Interviewer: The site on this pentapeptide repeat-containing protein from Levilactobacillus combines a strand edge, whose backbone needs hydrogen-bond partners, with hydrophobic and charged side chains. How does one small binder satisfy them all?

The target is: MFINDNFYRAELTDVIFKNCTLVNCQLEAASLYRVQLQNCKLVGTTFDHAVFRDVVITDCDLLLDNLNEVKFTSVKIIASRLVEVNCLDSVMIKTQLTRCDLNQADFSGTGLKALDLSTCDFDELRLTANDLRGCHLNTEQAAYFAQQLLGVQLA

The starting 79-residue minibinder is: SDGLEISYRAEIEEDAAEEKFYFRVWQYDADGNLLLEEPVEEVQDMADVNSQPPAQFAADFEEAYGRPSRHVVRMERYN

In silico complex, binder last:
């Protein structure tokens, strides 16, 4: 269990983390190549300026995480809690979010082109209209963003 | 380059109930076959890991097997 640890510029390659805890940790400017996180608790942890390539995150709790200015390439986040996550000004390439809880997350400045959010849940999700360009949404999500970003009234 | 290429896959597992960390390393040949059926495994108490840098796990495996896996996990604590 890692609590309040600072791992600035950590380098993780070809590793699987199972049932691990990193609470209030700093992994700023970390590099994650071919990494899997399975059933991990990462509450309040920051990855600002990190690079993620070929990363799979499954059944993880990322409550209150910071993922600002991160480059995601070929990343899958599955069945994970991204509640109150900040993911500002990041880049997502070949990246997927599946069955994630995104409630109160902030993706402002992070383009979601080609991402499919239709299996994810949220009551509130912050982003700009430009960030949604090319994003796949379900009907309820489309109605939410029409109201939130365009001020339309739902009948 | 110089003959047999070996690749590594690490696994770090925490067992909160037993307060243990398990560090496992699988070794593969260039064709992706396991060199050994069982991984190399180190078990540590959480208290020891919480007071020591995680990168020490890679150094311990290098000493034991003469083939470092340092590029697998490189995490240094900053105070």
């Amino acid at each position: 269990m890692f609590i309040n640890d600072n791992f600035y510029r950590a380098e993780l390659t070809d590793v699987i983390f199972k049932n691990c805890t990193l609470v209030n940790c700093q992994l700023e400017a970390a590099s994650l190549y071919r990494v899997q996180l399975q059933n991990c608790k990462l509450v309040g942890t920051t990855f600002d300026h990190a690079v993620f390539r070929d990363v799979v995150i499954t059944d993880c709790d990322l409550l209150l995480d910071n993922l600002n200015e991160v480059k995601f390439t070929s990343v899958k986040i599955i069945a994970s809690r991204l509640v109150e996550v900040n993911c500002l000004d990041s880049v997502m390439i070949k990246t997927q979010l599946t069955r994630c809880d995104l409630n109160q997350a902030d993706f402002s400045g992070t383009g979601l082109k080609a991402l499919d959010l239709s299996t994810c849940d949220f009551d509130e999700l912050r982003l700009t209209a430009n960030d949604l360009r090319g994003c796949h949404l379900n009907t309820e999500q489309a109605a939410y963003f029409a109201q939130q970003l365009l001020g339309v009234q739902l009948a | 380059s110089d003959g047999l290429e070996i690749s590594y896959r690490a696994e770090i597992e925490e067992d909160a109930a037993e307060e243990k960390f398990y560090f496992r390393v699988w070794q593969y040949d260039a064709d992706g076959n396991l060199l050994l059926e069982e991984p190399v495994e180190e078990v540590q108490d959480m208290a020891d890991v919480n007071s020591q840098p995680p990168a020490q796990f890679a150094a311990d495996f290098e000493e034991a097997y003469g083939r470092p896996s340092r590029h697998v996990v490189r995490m240094e604590r900053y105070n």

Designer: Every structure and outcome here is a prediction, with no measured affinity behind it. The binder's first strand pairs with the backbone of target D14, I16 and K18, while its fifth strand and tail lie against target L12, F7 and their neighbours. Each mutant is built on and compared with the incumbent, the best design so far.

Interviewer: Binder E11, in the first strand, forms a salt bridge with target K18. Should E11Y be considered a gain-of-binding mutation?

Designer: No, predicted binding drops sharply, and no reliable pose emerges. A bulky ring may fit poorly where a flexible polar chain meets the lysine.

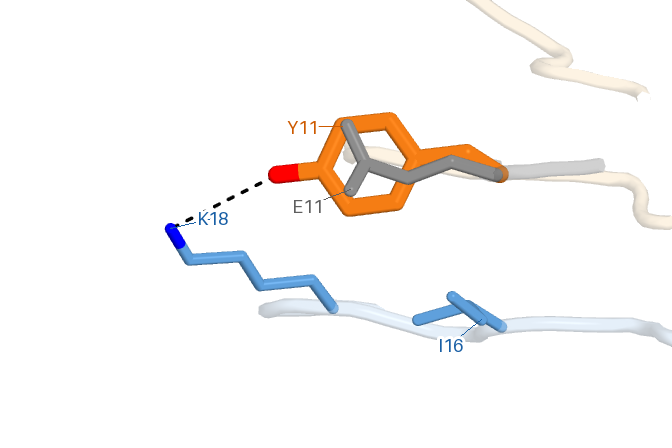
E11Y near target I16 and K18, with the old side chain gray, the new one orange and target residues blue. In every panel, a dashed line is a polar contact in that particular model; the text counts only contacts that most of the models share.

Interviewer: How would E11D, which keeps the charge facing K18, change the interaction?

Designer: It would greatly weaken it in the model, leaving the placement uncertain. Aspartate is one carbon shorter, so charge without reach seems insufficient.

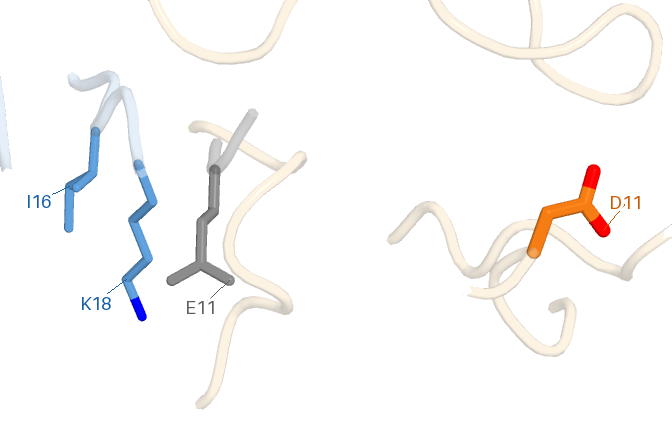
E11D overlaid on the earlier pose, beside target I16 and K18.

Interviewer: Binder R77, in the tail loop, rests on target F7 and forms a salt bridge with target D5. If we make R77E, do we lose affinity?

Designer: Yes, predicted affinity falls. There is no dependable pose, but reversing the charge plausibly turns attraction to D5 into repulsion.

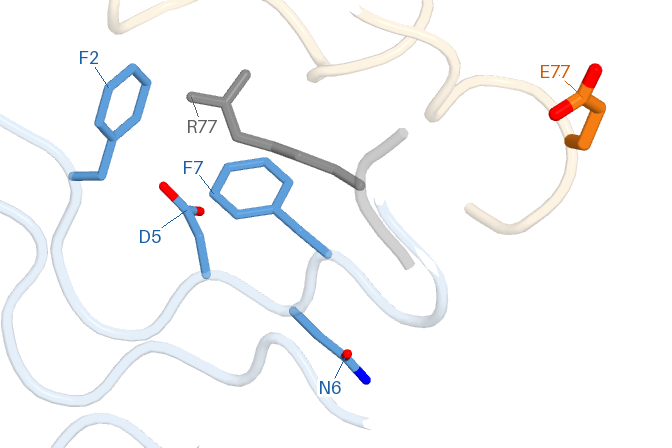
R77E overlaid on the earlier pose, beside target D5 and F7.

Interviewer: Binder E13, in the first strand, lies against target K18. Does E13N count as a gain?

Designer: No, the computed loss is large, and the docking is unresolved. Asparagine may be too short to lie along the lysine, and it lacks the complementary charge.

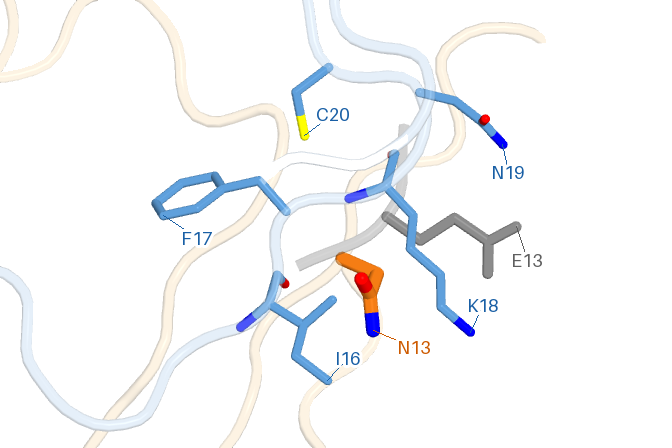
E13N overlaid on the earlier pose, near target K18 and N19.

Interviewer: How would E13I change things at that same lysine?

Designer: It would greatly weaken predicted binding, again without a trustworthy pose. Isoleucine generally suits strands, so both mutants suggest that glutamate's length or charge is what counts.

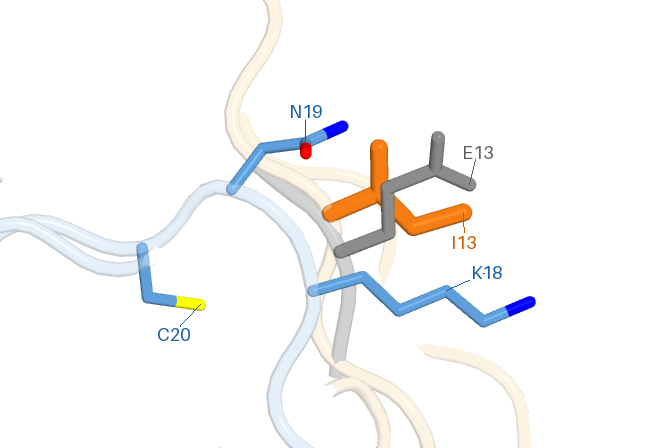
E13I overlaid on the earlier pose, near target K18, N19 and C20.

Interviewer: Next along, binder E14 hydrogen-bonds to the backbone of target M1 and T21, touches C20 and pairs its own backbone with K18. Does E14H cost affinity?

Designer: Yes, expected affinity falls steeply. No clear pose results, but a histidine ring probably cannot bridge two backbone sites as the carboxylate does.

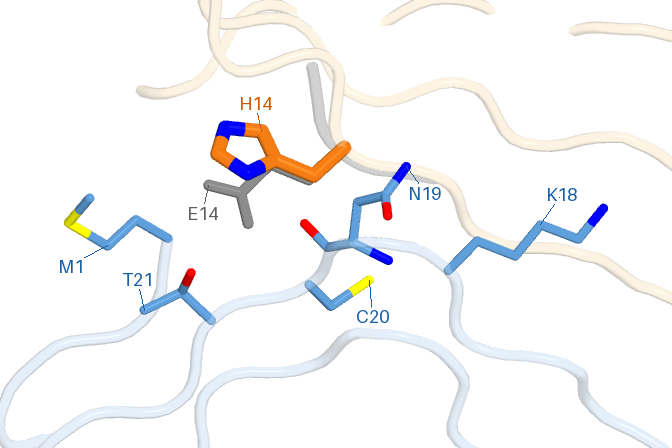
E14H among target M1, K18, C20 and T21.

Interviewer: Back at binder R77, against target D5 and F7, is R77Y a gain-of-binding mutation?

Designer: No, it is predicted to lose binding, and its contacts are uncertain. Tyrosine could in principle pack against F7, but like glutamate it offers D5 no positive charge, which may explain both losses.

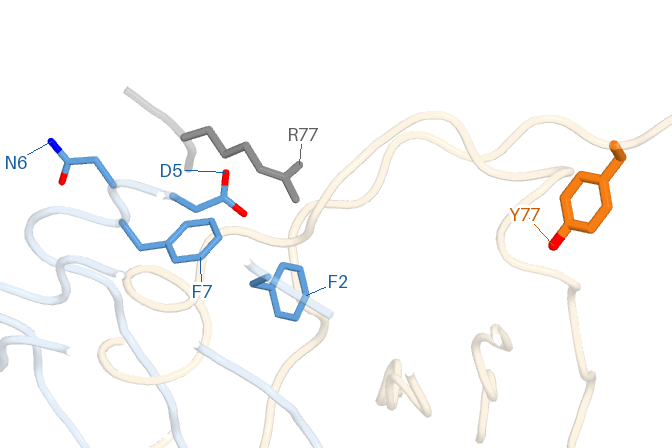
R77Y overlaid on the earlier pose, near target F2, D5 and F7.

Interviewer: Binder N50, in the helix, hydrogen-bonds to the backbone of target M1. What would N50Y do to the interaction?

Designer: It would weaken it, by prediction, with no settled pose. The ring likely sacrifices that bond and may crowd the target's amino terminus.

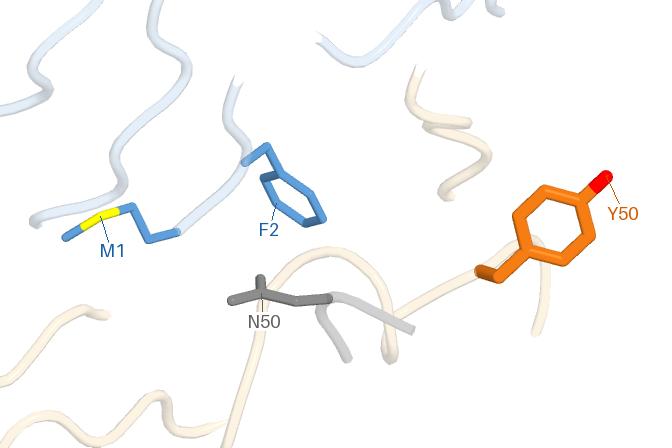
N50Y overlaid on the earlier pose, beside target M1 and F2.

Interviewer: If we make E14D, shortening the binder side chain that links target M1 and T21, do we lose affinity?

Designer: Yes, modelled affinity falls a long way, and the binder has no convincing placement. Together with E14H, this suggests the site needs a carboxylate at glutamate's reach.

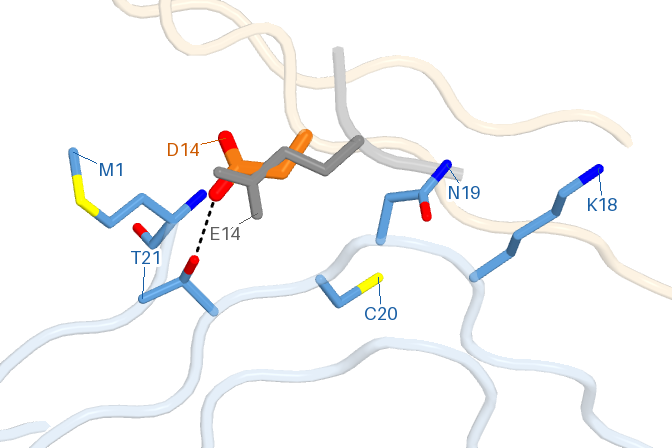
E14D among target M1, K18, C20 and T21.

Interviewer: Binder E76, in the fifth strand, only grazes target N6, F7 and Y8. Should E76D be considered a gain?

Designer: Yes, it gains predicted binding and becomes the incumbent. Aspartate brushes the same residues just as lightly, so the contacts don't explain why.

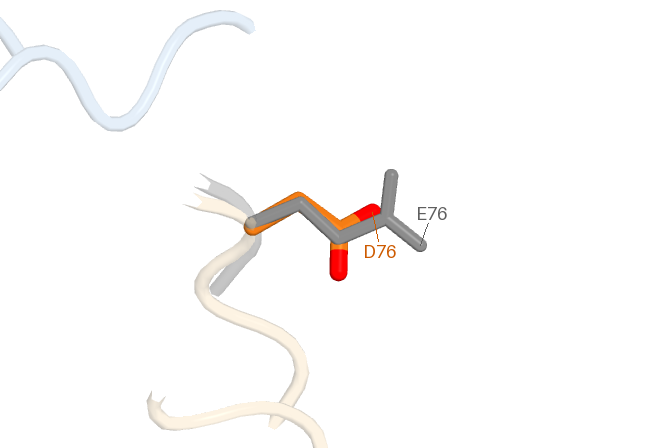
E76D, with no target residue close enough to draw.

Interviewer: We carry E76D forward, then. Binder I12, in the first strand, sits on target V15 and F17 and pairs with the backbone of I16 and K18. How would I12F change the interaction?

Designer: It would weaken it severely in the model, with no credible pose. Both side chains are hydrophobic, so shape is the likely problem: the larger ring may push the paired strands apart.

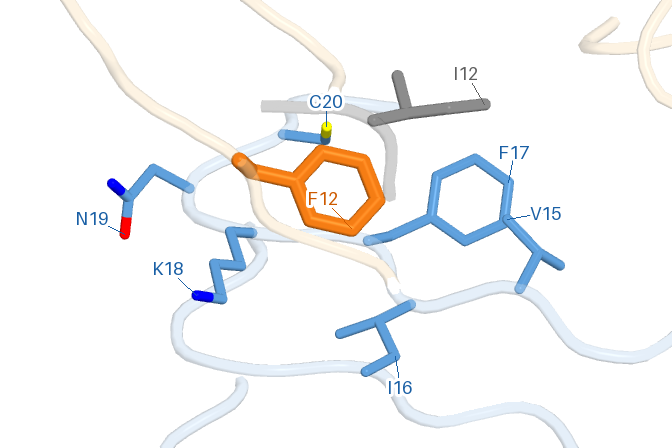
I12F overlaid on the earlier pose, near target V15, I16, F17 and K18.

Interviewer: Binder S69, in the fifth strand, makes no consistent target contact. Do we lose affinity with S69V?

Designer: Yes, predicted affinity falls heavily and the pose becomes uncertain. The contacts give no reason, though an effect on the binder's own fold is possible.

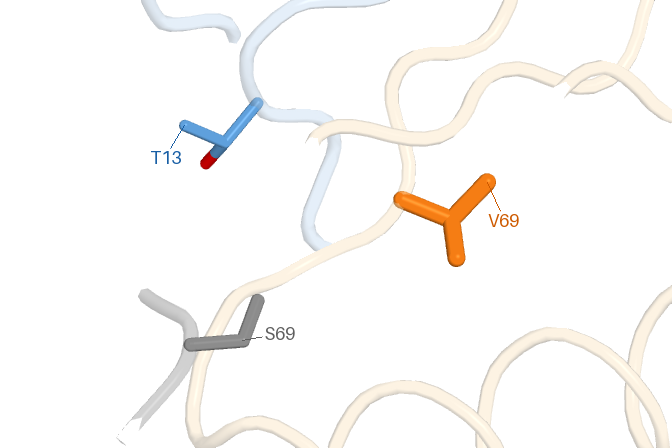
S69V overlaid on the earlier pose, near target T13.

Interviewer: Binder A17, in a loop, also lacks a regular target partner. Is A17E a gain?

Designer: No, computed binding is about neutral, so the incumbent stays. The glutamate finds no partner either and presumably faces solvent.

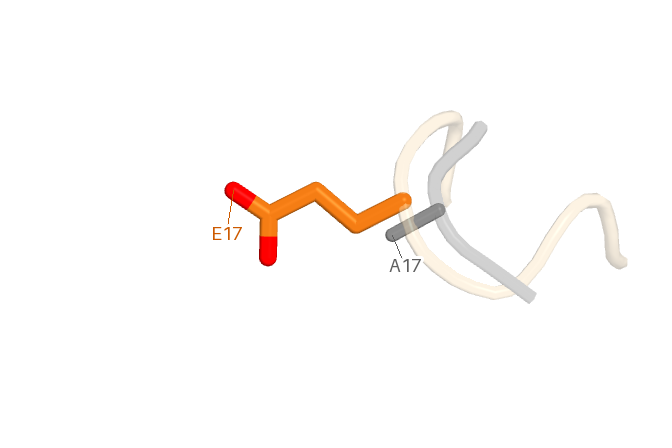
A17E, with no target residue within drawing range.

Interviewer: Binder M75, in the fifth strand, nestles against target F7 and L12. How would M75R affect binding?

Designer: It is expected to weaken it greatly, and no reliable complex emerges. Burying a charge against those hydrophobic side chains is probably costly.

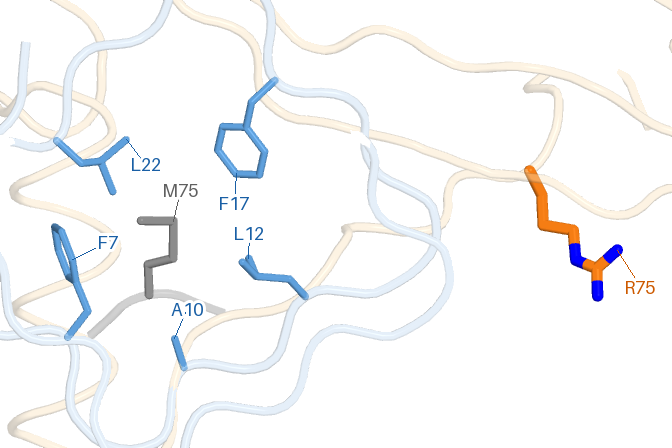
M75R overlaid on the earlier pose, near target F7, L12 and F17.

Interviewer: Binder E62, in the fourth strand, has no lasting contact with the target. If we make E62T, do we lose affinity?

Designer: No, we gain a great deal of predicted affinity, and this mutant becomes the incumbent. T62 makes no steady contact either, but the interface shifts. Binder E11 now touches target I16, binder E13 hydrogen-bonds to target N19, and binder A55 meets target F2. Binder E11 loses its packing and salt bridge with target K18, and binder V72 its backbone bond to target T13. The benefit looks indirect, perhaps because threonine favors strand geometry and helps the binder settle differently.

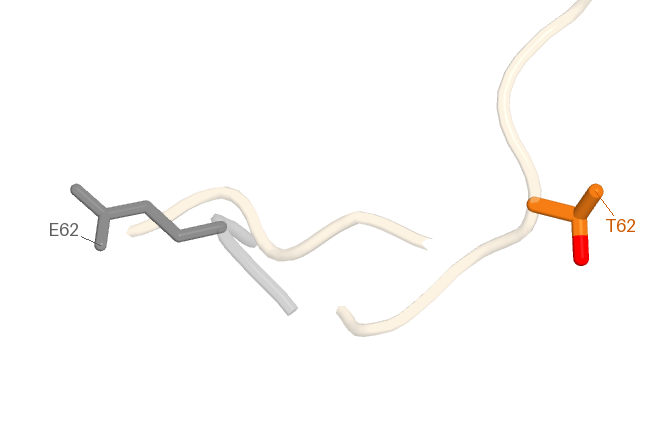
E62T with the old binder laid onto the new pose and no target residue close enough to draw.

Interviewer: In the E62T/E76D incumbent, binder E11 leans on target I16. Should E11Q be considered a gain-of-binding mutation?

Designer: No, predicted binding is about the same, and E11 stays. Glutamine touches both target I16 and K18. It preserves glutamate's size, unlike tyrosine or aspartate, so shape may matter more than charge. Those earlier mutants, however, come from a design that still has the salt bridge.

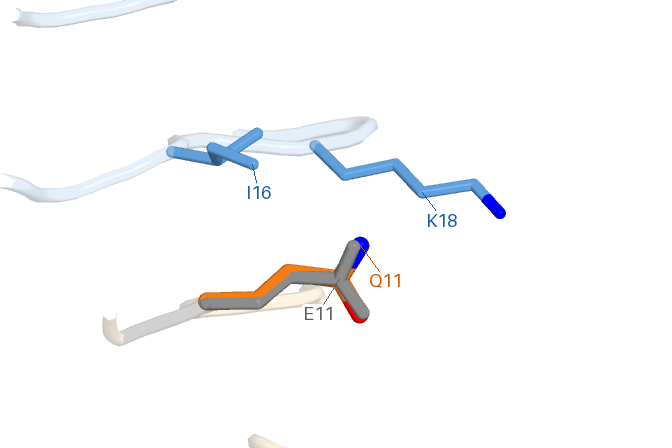
E11Q beside target I16 and K18.

Interviewer: Binder Q56, in the fourth strand, has no persistent target contact. How would Q56E change the interaction?

Designer: It would weaken it sharply, by prediction. E56 still has no steady partner. Binder M75 picks up target F17, but binder A55, F57 and V73 lose their packing against target F7, F2 and V15, respectively. The added charge may indirectly unsettle that hydrophobic face.

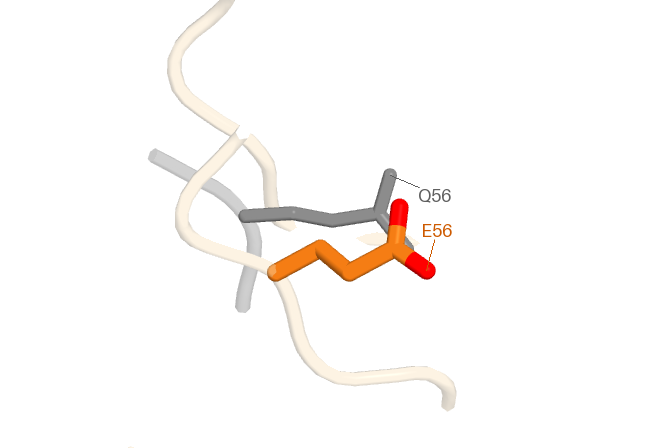
Q56E, with no target residue near enough to show.

Interviewer: Which design comes out best overall?

Designer: E62T/E76D, with a confidently modelled interface and far better predicted binding than the start. Its sequence is: SDGLEISYRAEIEEDAAEEKFYFRVWQYDADGNLLLEEPVEEVQDMADVNSQPPAQFAADFTEAYGRPSRHVVRMDRYN

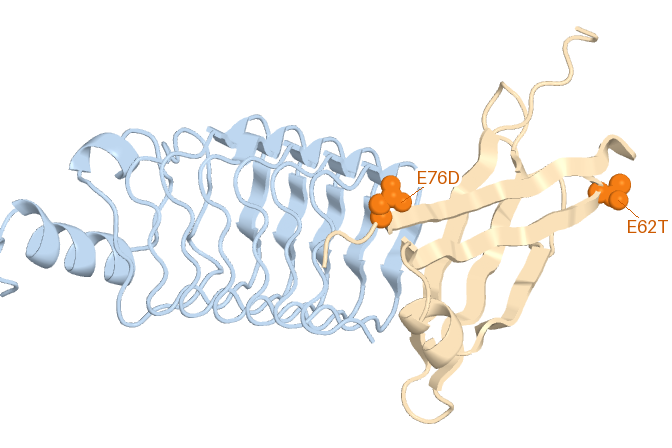
The final complex, with the target pale blue, the binder pale orange and the E62T/E76D side chains as orange spheres.

Interviewer: So what does this target want from a binder?

Designer: The predictions favor a strand paired with target D14, I16 and K18 through the backbone of binder A10 and I12. On that strand, they prefer a compact hydrophobic side chain at 12, glutamate at 13 beside target K18 and N19, and glutamate at 14 to reach the backbone of target M1 and T21. Position 11 accepts glutamate or glutamine in the final design.

They also favor a hydrophobic face over target F2, F7, L12 and V15, supplied by binder F21, V49, A55, F57, V73 and M75, though only M75 is probed directly. Around it, a small hydrogen-bonding side chain suits binder position 50, and a positive charge at 77 suits target D5. Threonine at 62 and aspartate at 76 help with little or no direct contact.

The predictions argue against shortening the first strand's glutamates, isoleucine at 13, rings at 11, 12, 14, 50 or 77, a positive charge at 75 and a negative one at 77. S69V and Q56E add a caution: a position without target contacts is not necessarily free to change.